An aspartate on one strand of the target sits against the nanobody's CDR2 loop, making hydrogen bonds with three of its residues. The target is an IrrE N-terminal-like domain-containing protein from Weissella. Every structure and binding outcome here is computed, and none comes from an assay.

Target sequence: MIPNNLEEVEALLDMKIYQAGIQLFEDEWESDDPDVAFRTNDDEYLIIMNTNFKTPYTRVHRKAHEFSHTLYSDIQHGEAYHFSPYLRNKDEVVANHGGIKILTEIIYHEMPLEERDWMKFMDVMNLPIEYESIVQECVRTA

Starting nanobody: QVQLVESGGGLVQAGGSLRLSCAASGSIAKFIFTGWYRQAPGKQRELVAAILRGGTINYADSVKGRFTLSRDNAKNTVYLQMNSLKPEDTAVYYCNVMNKREYWGQGTQVTVSS

Here is the predicted structure of the unmutated complex.
């Protein structure tokens, strides 16, 4: 069963980020600018979560999205990518898909297919309808 | 372009103190990340301490309690106060800032003798 408590999912996500050698920070900015993923010139990655970022998306989704940028996006050395939920930009489509894939693997990898509830995932993660096809695919293949 | 000028390095006996400075040519208050890295010979560059845009400060475990990072926005300068220095703190220390792009200083040598 998908947990209603996202704290355990976020703890497992944080573990994966740590194991990937990525530095994860929280910071409260004066603005509501989106979270950011950054690639240093030494080929290291940073994720900074802005606690003042006002968005309907869950914190765990936002974090998985930024982690997905470090894994699947072609971030240029010394550049930053910011969180974006839109599915029109190539890099954001990759990051959104990768983020959902990461989360569904954490939740469902040992769960039988008949027990996997993609609609519950959508609800718990507060995801809009445009995510349905991505979520269905990621839940099925987790 | 952002220019960073580091100062304050040198030779010091174990147990001593040094204060590193990093002066920036632009407004330091708006950088997403401002930090000090160090690199000892034959080792990878490692993060020592960082101050984030919102003022959150992080330290490497190896320096926590001994080093203090501070920021003076009026002078566009970041300081690293290094106390209780140990020989293993010997390294080149680099100032680093990030906004849309990453910038590095030239490095300043810190040598701690036993």
């Amino acid at each position: 069963m998908i947990p209603n408590n996202l704290e355990e999912v976020e703890a497992l996500l944080d573990m994966k980020i740590y194991q990937a050698g990525i530095q994860l920070f929280e910071d409260e900015w004066e603005s509501d600018d989106p979270d950011v993923a950054f690639r240093t010139n030494d080929d290291e990655y940073l994720i900074i979560m802005n606690t003042n970022f006002k968005t309907p998306y869950t914190r765990v989704h936002r974090k998985a999205h930024e982690f997905s940028h470090t894994l699947y996006s072609d971030i240029q050395h010394g550049e930053a990518y910011h969180f974006s939920p839109y599915l029109r930009n190539k890099d954001e489509v990759v990051a959104n898909h990768g983020g959902i894939k990461i989360l569904t693997e954490i939740i469902y990898h040992e769960m039988p297919l008949e027990e996997r509830d993609w609609m519950k995932f959508m609800d718990v993660m507060n995801l809009p309808i445009e995510y349905e096809s991505i979520v269905q695919e990621c839940v099925r293949t987790a | 372009q952002v220019q960073l000028v580091e100062s304050g390095g040198g030779l010091v006996q174990a147990g001593g103190s040094l204060r590193l400075s990093c002066a920036a040519s632009g407004s330091i208050a708006k950088f997403i990340f401002t930090g000090w890295y160090r690199q000892a010979p034959g080792k990878q560059r490692e993060l020592v301490a960082a101050i984030l845009r919102g003022g959150t400060i992080n330290y490497a475990d190896s320096v926590k309690g001994r080093f203090t990072l501070s920021r003076d926005n009026a002078k566009n300068t970041v300081y690293l106060q290094m106390n209780s220095l140990k020989p293993e703190d010997t390294a080149v220390y680099y100032c680093n800032v990030m906004n849309k792009r990453e910038y590095w200083g030239q490095g300043t040598q810190v040598t701690v003798s036993s």

Numbering runs sequentially along each chain, without an antibody scheme. The aspartate is target D27. Nearby, binder CDR1 rests on target F25, W29 and L46, while CDR3 reaches target F38, T40 and N41. We compare each nanobody mutant with the reference, the best design so far.

## Mutant 1

Q: Binder N99 grazes target F38 and A80, while E102 lies on target F38 and T40 and hydrogen-bonds to N41 and G78. What do N99E and E102A do?

A: The modelled interface improves, and this becomes the reference. E99 finds no steady partner, A102 keeps the backbone bond to target G78, and binder F33 gains target F38. The glutamate at 102 seems dispensable, though neither mutation can be credited alone.

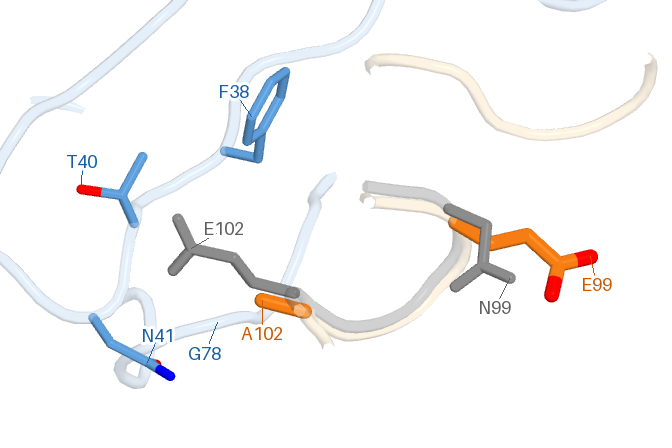
E102A and N99E near target F38, T40, N41 and G78, with old side chains gray, new ones orange and target residues blue. In every panel, a dashed line is a polar contact in that particular model; some don't hold up in repeat predictions, and the text doesn't count them.

## Mutant 2

Q: Binder F33 touches target F38 and L46, while G54 and A102 make backbone bonds to target D27 and G78, respectively. What about F33L, G54R and A102L?

A: Predicted binding is far worse. No reliable pose emerges, so contacts cannot identify the cause.

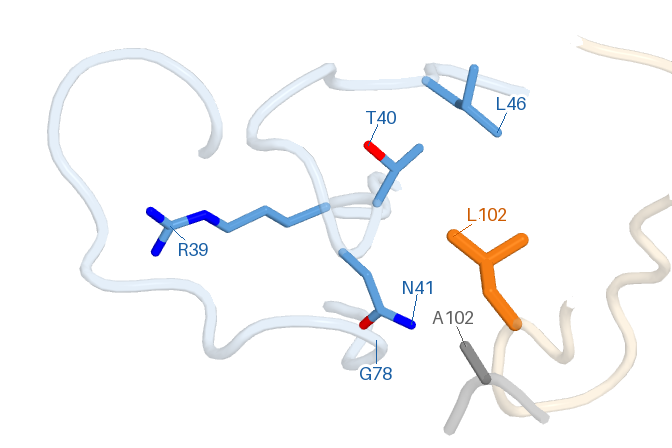
A102L near target T40, N41 and G78.

## Mutant 3

Q: Binder L52 nestles against target F25, D27 and I48. How does L52F fare?

A: It is expected to be a weaker binder. The ring keeps those neighbours, but binder R53 loses its hydrogen bond to target S31. Extra bulk may nudge the loop.

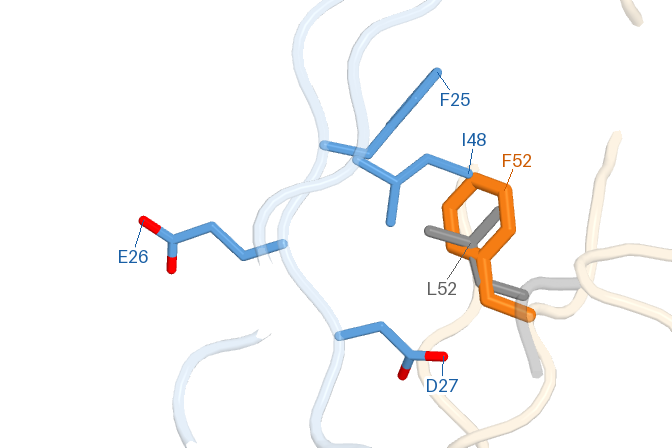
L52F beside target F25, D27 and I48.

## Mutant 4

Q: Binder R53 lies on target W29, bonds to S31 and pairs with D33. The R53 and G54 backbones hold target D27, which binder G55 brushes. What follows from R53F, G54A and G55N?

A: The modelled interface deteriorates sharply, leaving no trustworthy placement. Losing arginine's charge or the glycines' flexibility could each contribute.

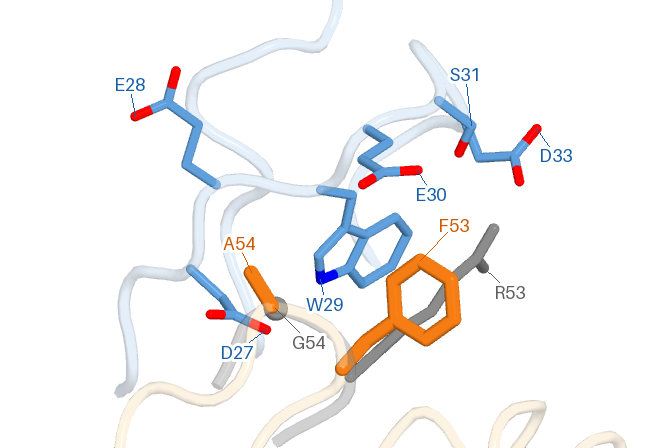
R53F and G54A near target D27, W29, S31 and D33.

## Mutant 5

Q: Return to binder L52, against target F25, D27 and I48. What does L52Y do?

A: This mutant is predicted to bind far worse, with no dependable pose. Tyrosine adds a hydroxyl to phenylalanine's bulk, and burying it here is probably costly.

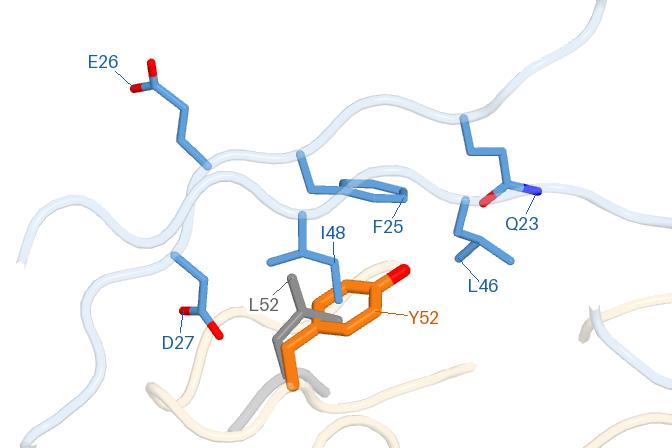
L52Y beside target F25, D27 and I48.

## Mutant 6

Q: Binder I32 touches target W29, V36 and F38, and M98 touches target F38 and G78 through A80. What if I32L and M98K accompany L52Y?

A: We expect a much weaker binder, and its placement is uncertain. L52Y does as much alone, so it may mask the other two.

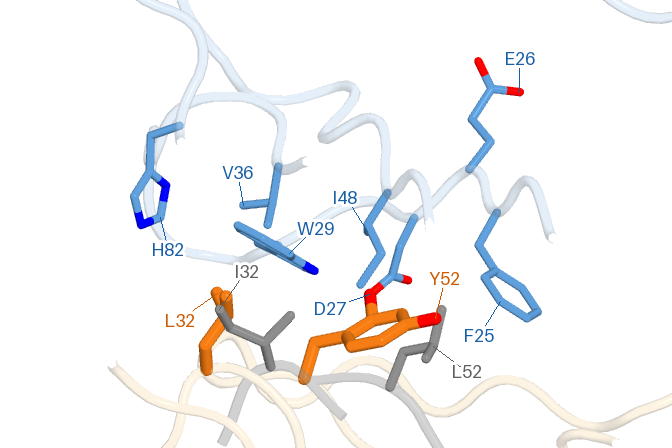
L52Y and I32L near target F25, D27, W29 and V36.

## Mutant 7

Q: Binder N58 rests on target F25. What if I32L and M98K come with N58I instead?

A: Predicted binding is far better, and all three enter the reference. The pose shifts: K98 lies along target F38 and L46 and forms a salt bridge with E44, L32 touches target W29 and F38, and I58 covers target F25. Binder F33 leaves target F38 and L46. The charge pair and a greasier partner for F25 may both help, but their shares are unresolved.

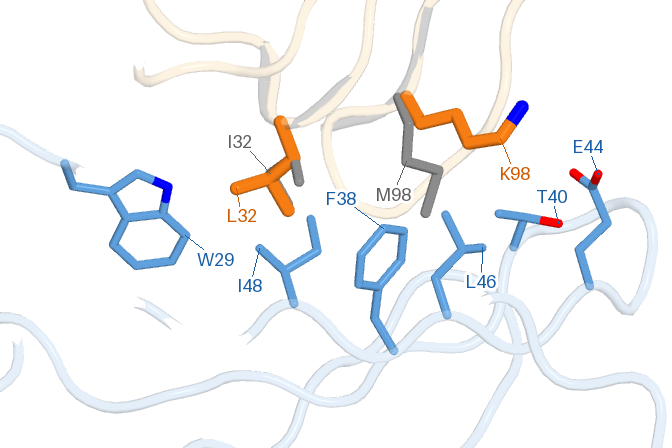
M98K and I32L near target W29, F38, E44 and L46, with the old binder laid onto the new pose.

## Mutant 8

Q: Binder G55 skims target D27, and K100 lies over target G78, E79 and A80. Do G55Y and K100V matter?

A: Predicted binding is about unchanged, and the reference stays. Y55 hardly reaches the target, V100 adds target F38, and binder R53 bonds to target S31. These extra contacts bring no evident benefit.

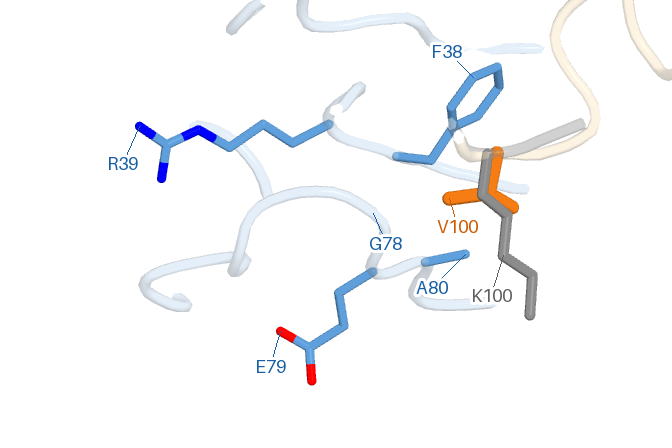
K100V beside target F38, G78, E79 and A80.

## Mutant 9

Q: Binder L32 meets target W29 and F38, and K100 still covers target G78 through A80. What about L32I with K100R?

A: The modelled interface deteriorates. I32 trades target W29 for I48, while R100 bonds to the target G78 backbone but leaves E79 and A80. Either loss of packing could be responsible.

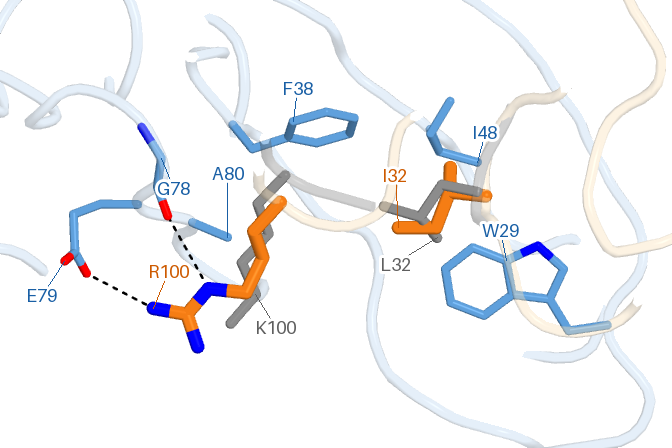
K100R and L32I near target W29, F38, I48 and G78.

## Mutant 10

Q: Binder K98 crosses target F38 and L46 to pair with E44. What happens with K98I?

A: A far weaker binder is expected. I98 keeps the hydrophobic contacts and adds target T40, but the salt bridge disappears and binder K100 loses target G78 and A80. This suggests that lysine's charge supplies something packing cannot replace.

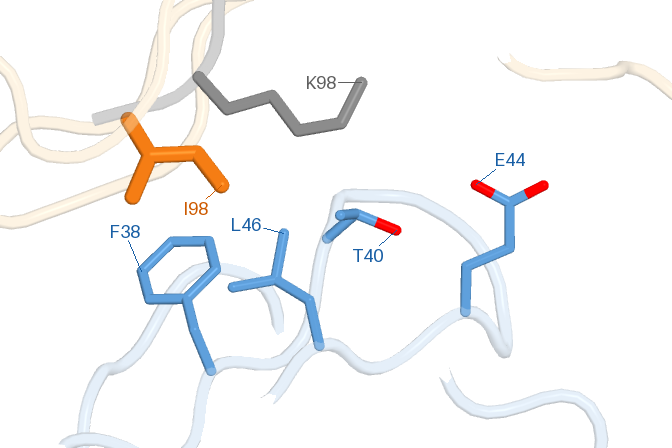
K98I beside target F38, T40, E44 and L46.

## Mutant 11

Q: Binder F33 and L52 both touch target F25, and T56 bonds to target D27. How do F33L, L52V and T56H fare together?

A: They are predicted to bind far worse, without a credible pose. Smaller side chains against F25, the missing threonine hydroxyl, or both may be to blame.

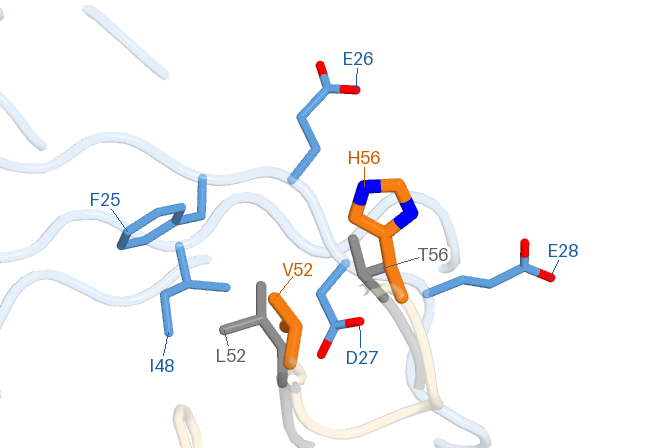
T56H and L52V near target F25, D27 and I48, with the mutant laid onto the reference pose.

## Mutant 12

Q: Binder T56 holds target D27 through both backbone and side chain. What does T56R do beside that acid?

A: The modelled interface deteriorates greatly, and no clear pose remains. D27 apparently suits a short, well-placed hydroxyl better than a long, positive side chain.

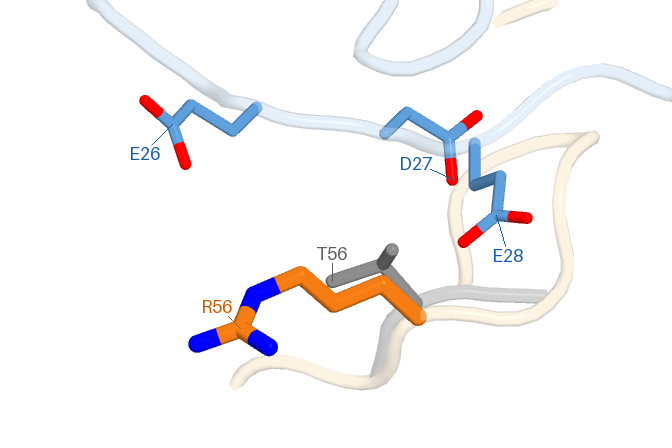
T56R near target E26, D27 and E28, with the mutant laid onto the reference pose.

## Mutant 13

Q: Binder K100 spans target G78 through A80. What about K100T?

A: It is predicted to bind better and becomes the reference. T100 touches target F38 and G78 and hydrogen-bonds to the G78 backbone. In the earlier double mutants, valine offers the F38 contact and arginine the bond; threonine may gain by offering both.

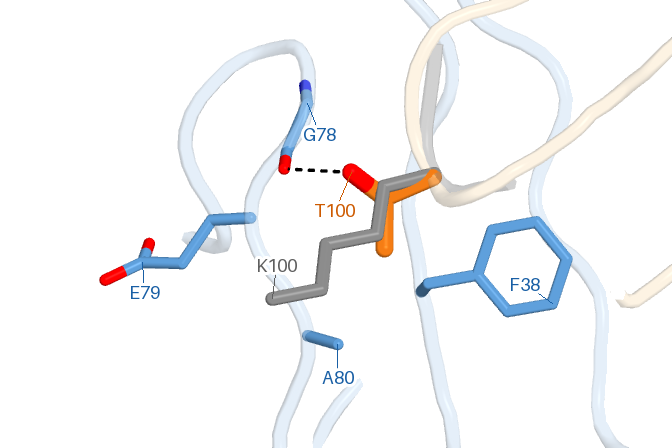
K100T beside target F38, G78, E79 and A80.

## Mutant 14

Q: Binder L32 leans on target W29 and F38. What follows from L32G?

A: We expect a much weaker binder. G32 merely grazes target I48, and binder K98 and T100 also lose target F38. Leucine probably supports a whole hydrophobic cluster.

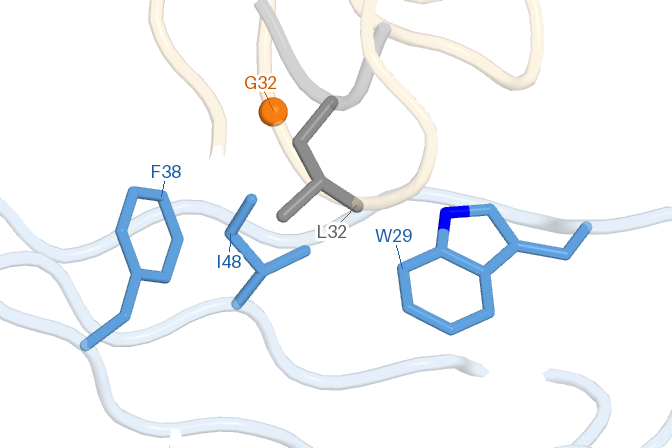
L32G near target W29, F38 and I48.

## Mutant 15

Q: Binder R53 engages target D27, W29, S31 and D33. How does R53Y compare?

A: Predicted binding is worse. Y53 retains the backbone bond to D27 and the contact with W29, so the lost S31 bond and D33 salt bridge are the likely cost.

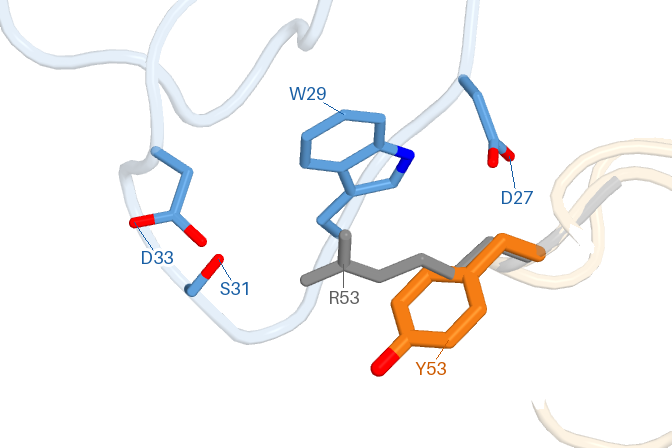
R53Y beside target D27, W29, S31 and D33.

## Mutant 16

Q: Binder G54 bonds to target D27 through its backbone. What does G54T do?

A: The modelled interface deteriorates severely, with no convincing pose. The turn may need glycine's small size or flexibility, which also fits the mutants carrying G54R and G54A.

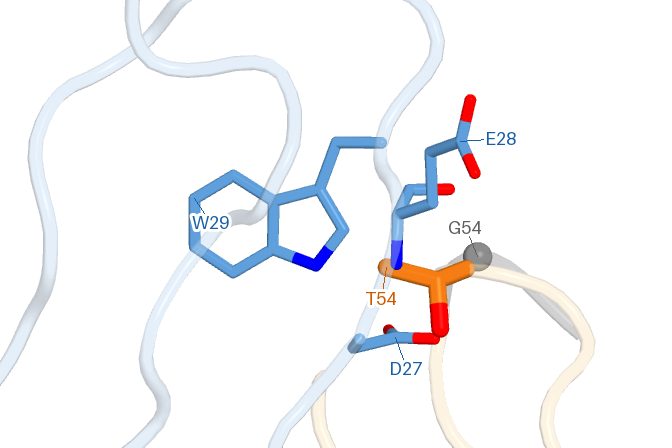
G54T near target D27, E28 and W29, with the mutant laid onto the reference pose.

## What does this target want?

Mutant 13 is the best design, predicted to bind far better than the start and modelled with a confident interface. It carries I32L, N58I, M98K, N99E, K100T and E102A.

Final sequence: QVQLVESGGGLVQAGGSLRLSCAASGSIAKFLFTGWYRQAPGKQRELVAAILRGGTIIYADSVKGRFTLSRDNAKNTVYLQMNSLKPEDTAVYYCNVKETRAYWGQGTQVTVSS

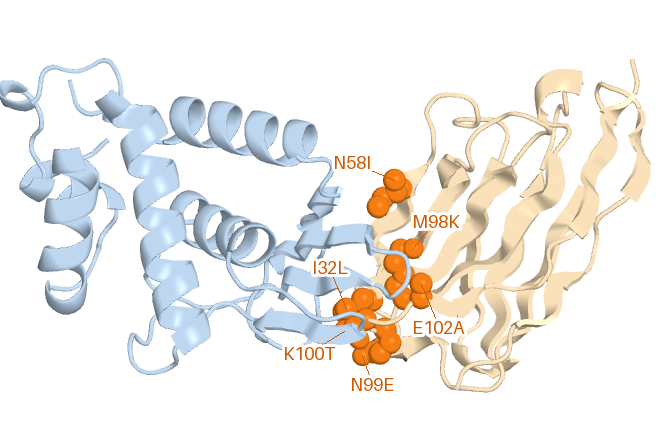
The final complex, with the target pale blue, the binder pale orange and side chains that differ from the start as orange spheres.

The predictions favor a CDR2 fitted closely around target D27: glycine at binder position 54, threonine at 56, and arginine at 53 to reach target W29, S31 and D33. They favor leucine at binder 32 against target W29 and F38, and at 52 against target F25. Binder F33 and I58 also cover F25, though neither is tested alone.

In CDR3, they favor lysine at 98 to pair with target E44, and a small hydroxyl-bearing residue at 100 between target F38 and G78. They disfavor aromatic rings at binder 52 and 53, a side chain at 54, bulk at 56, stripping the side chain from 32, and trading the charge at 98 for packing alone.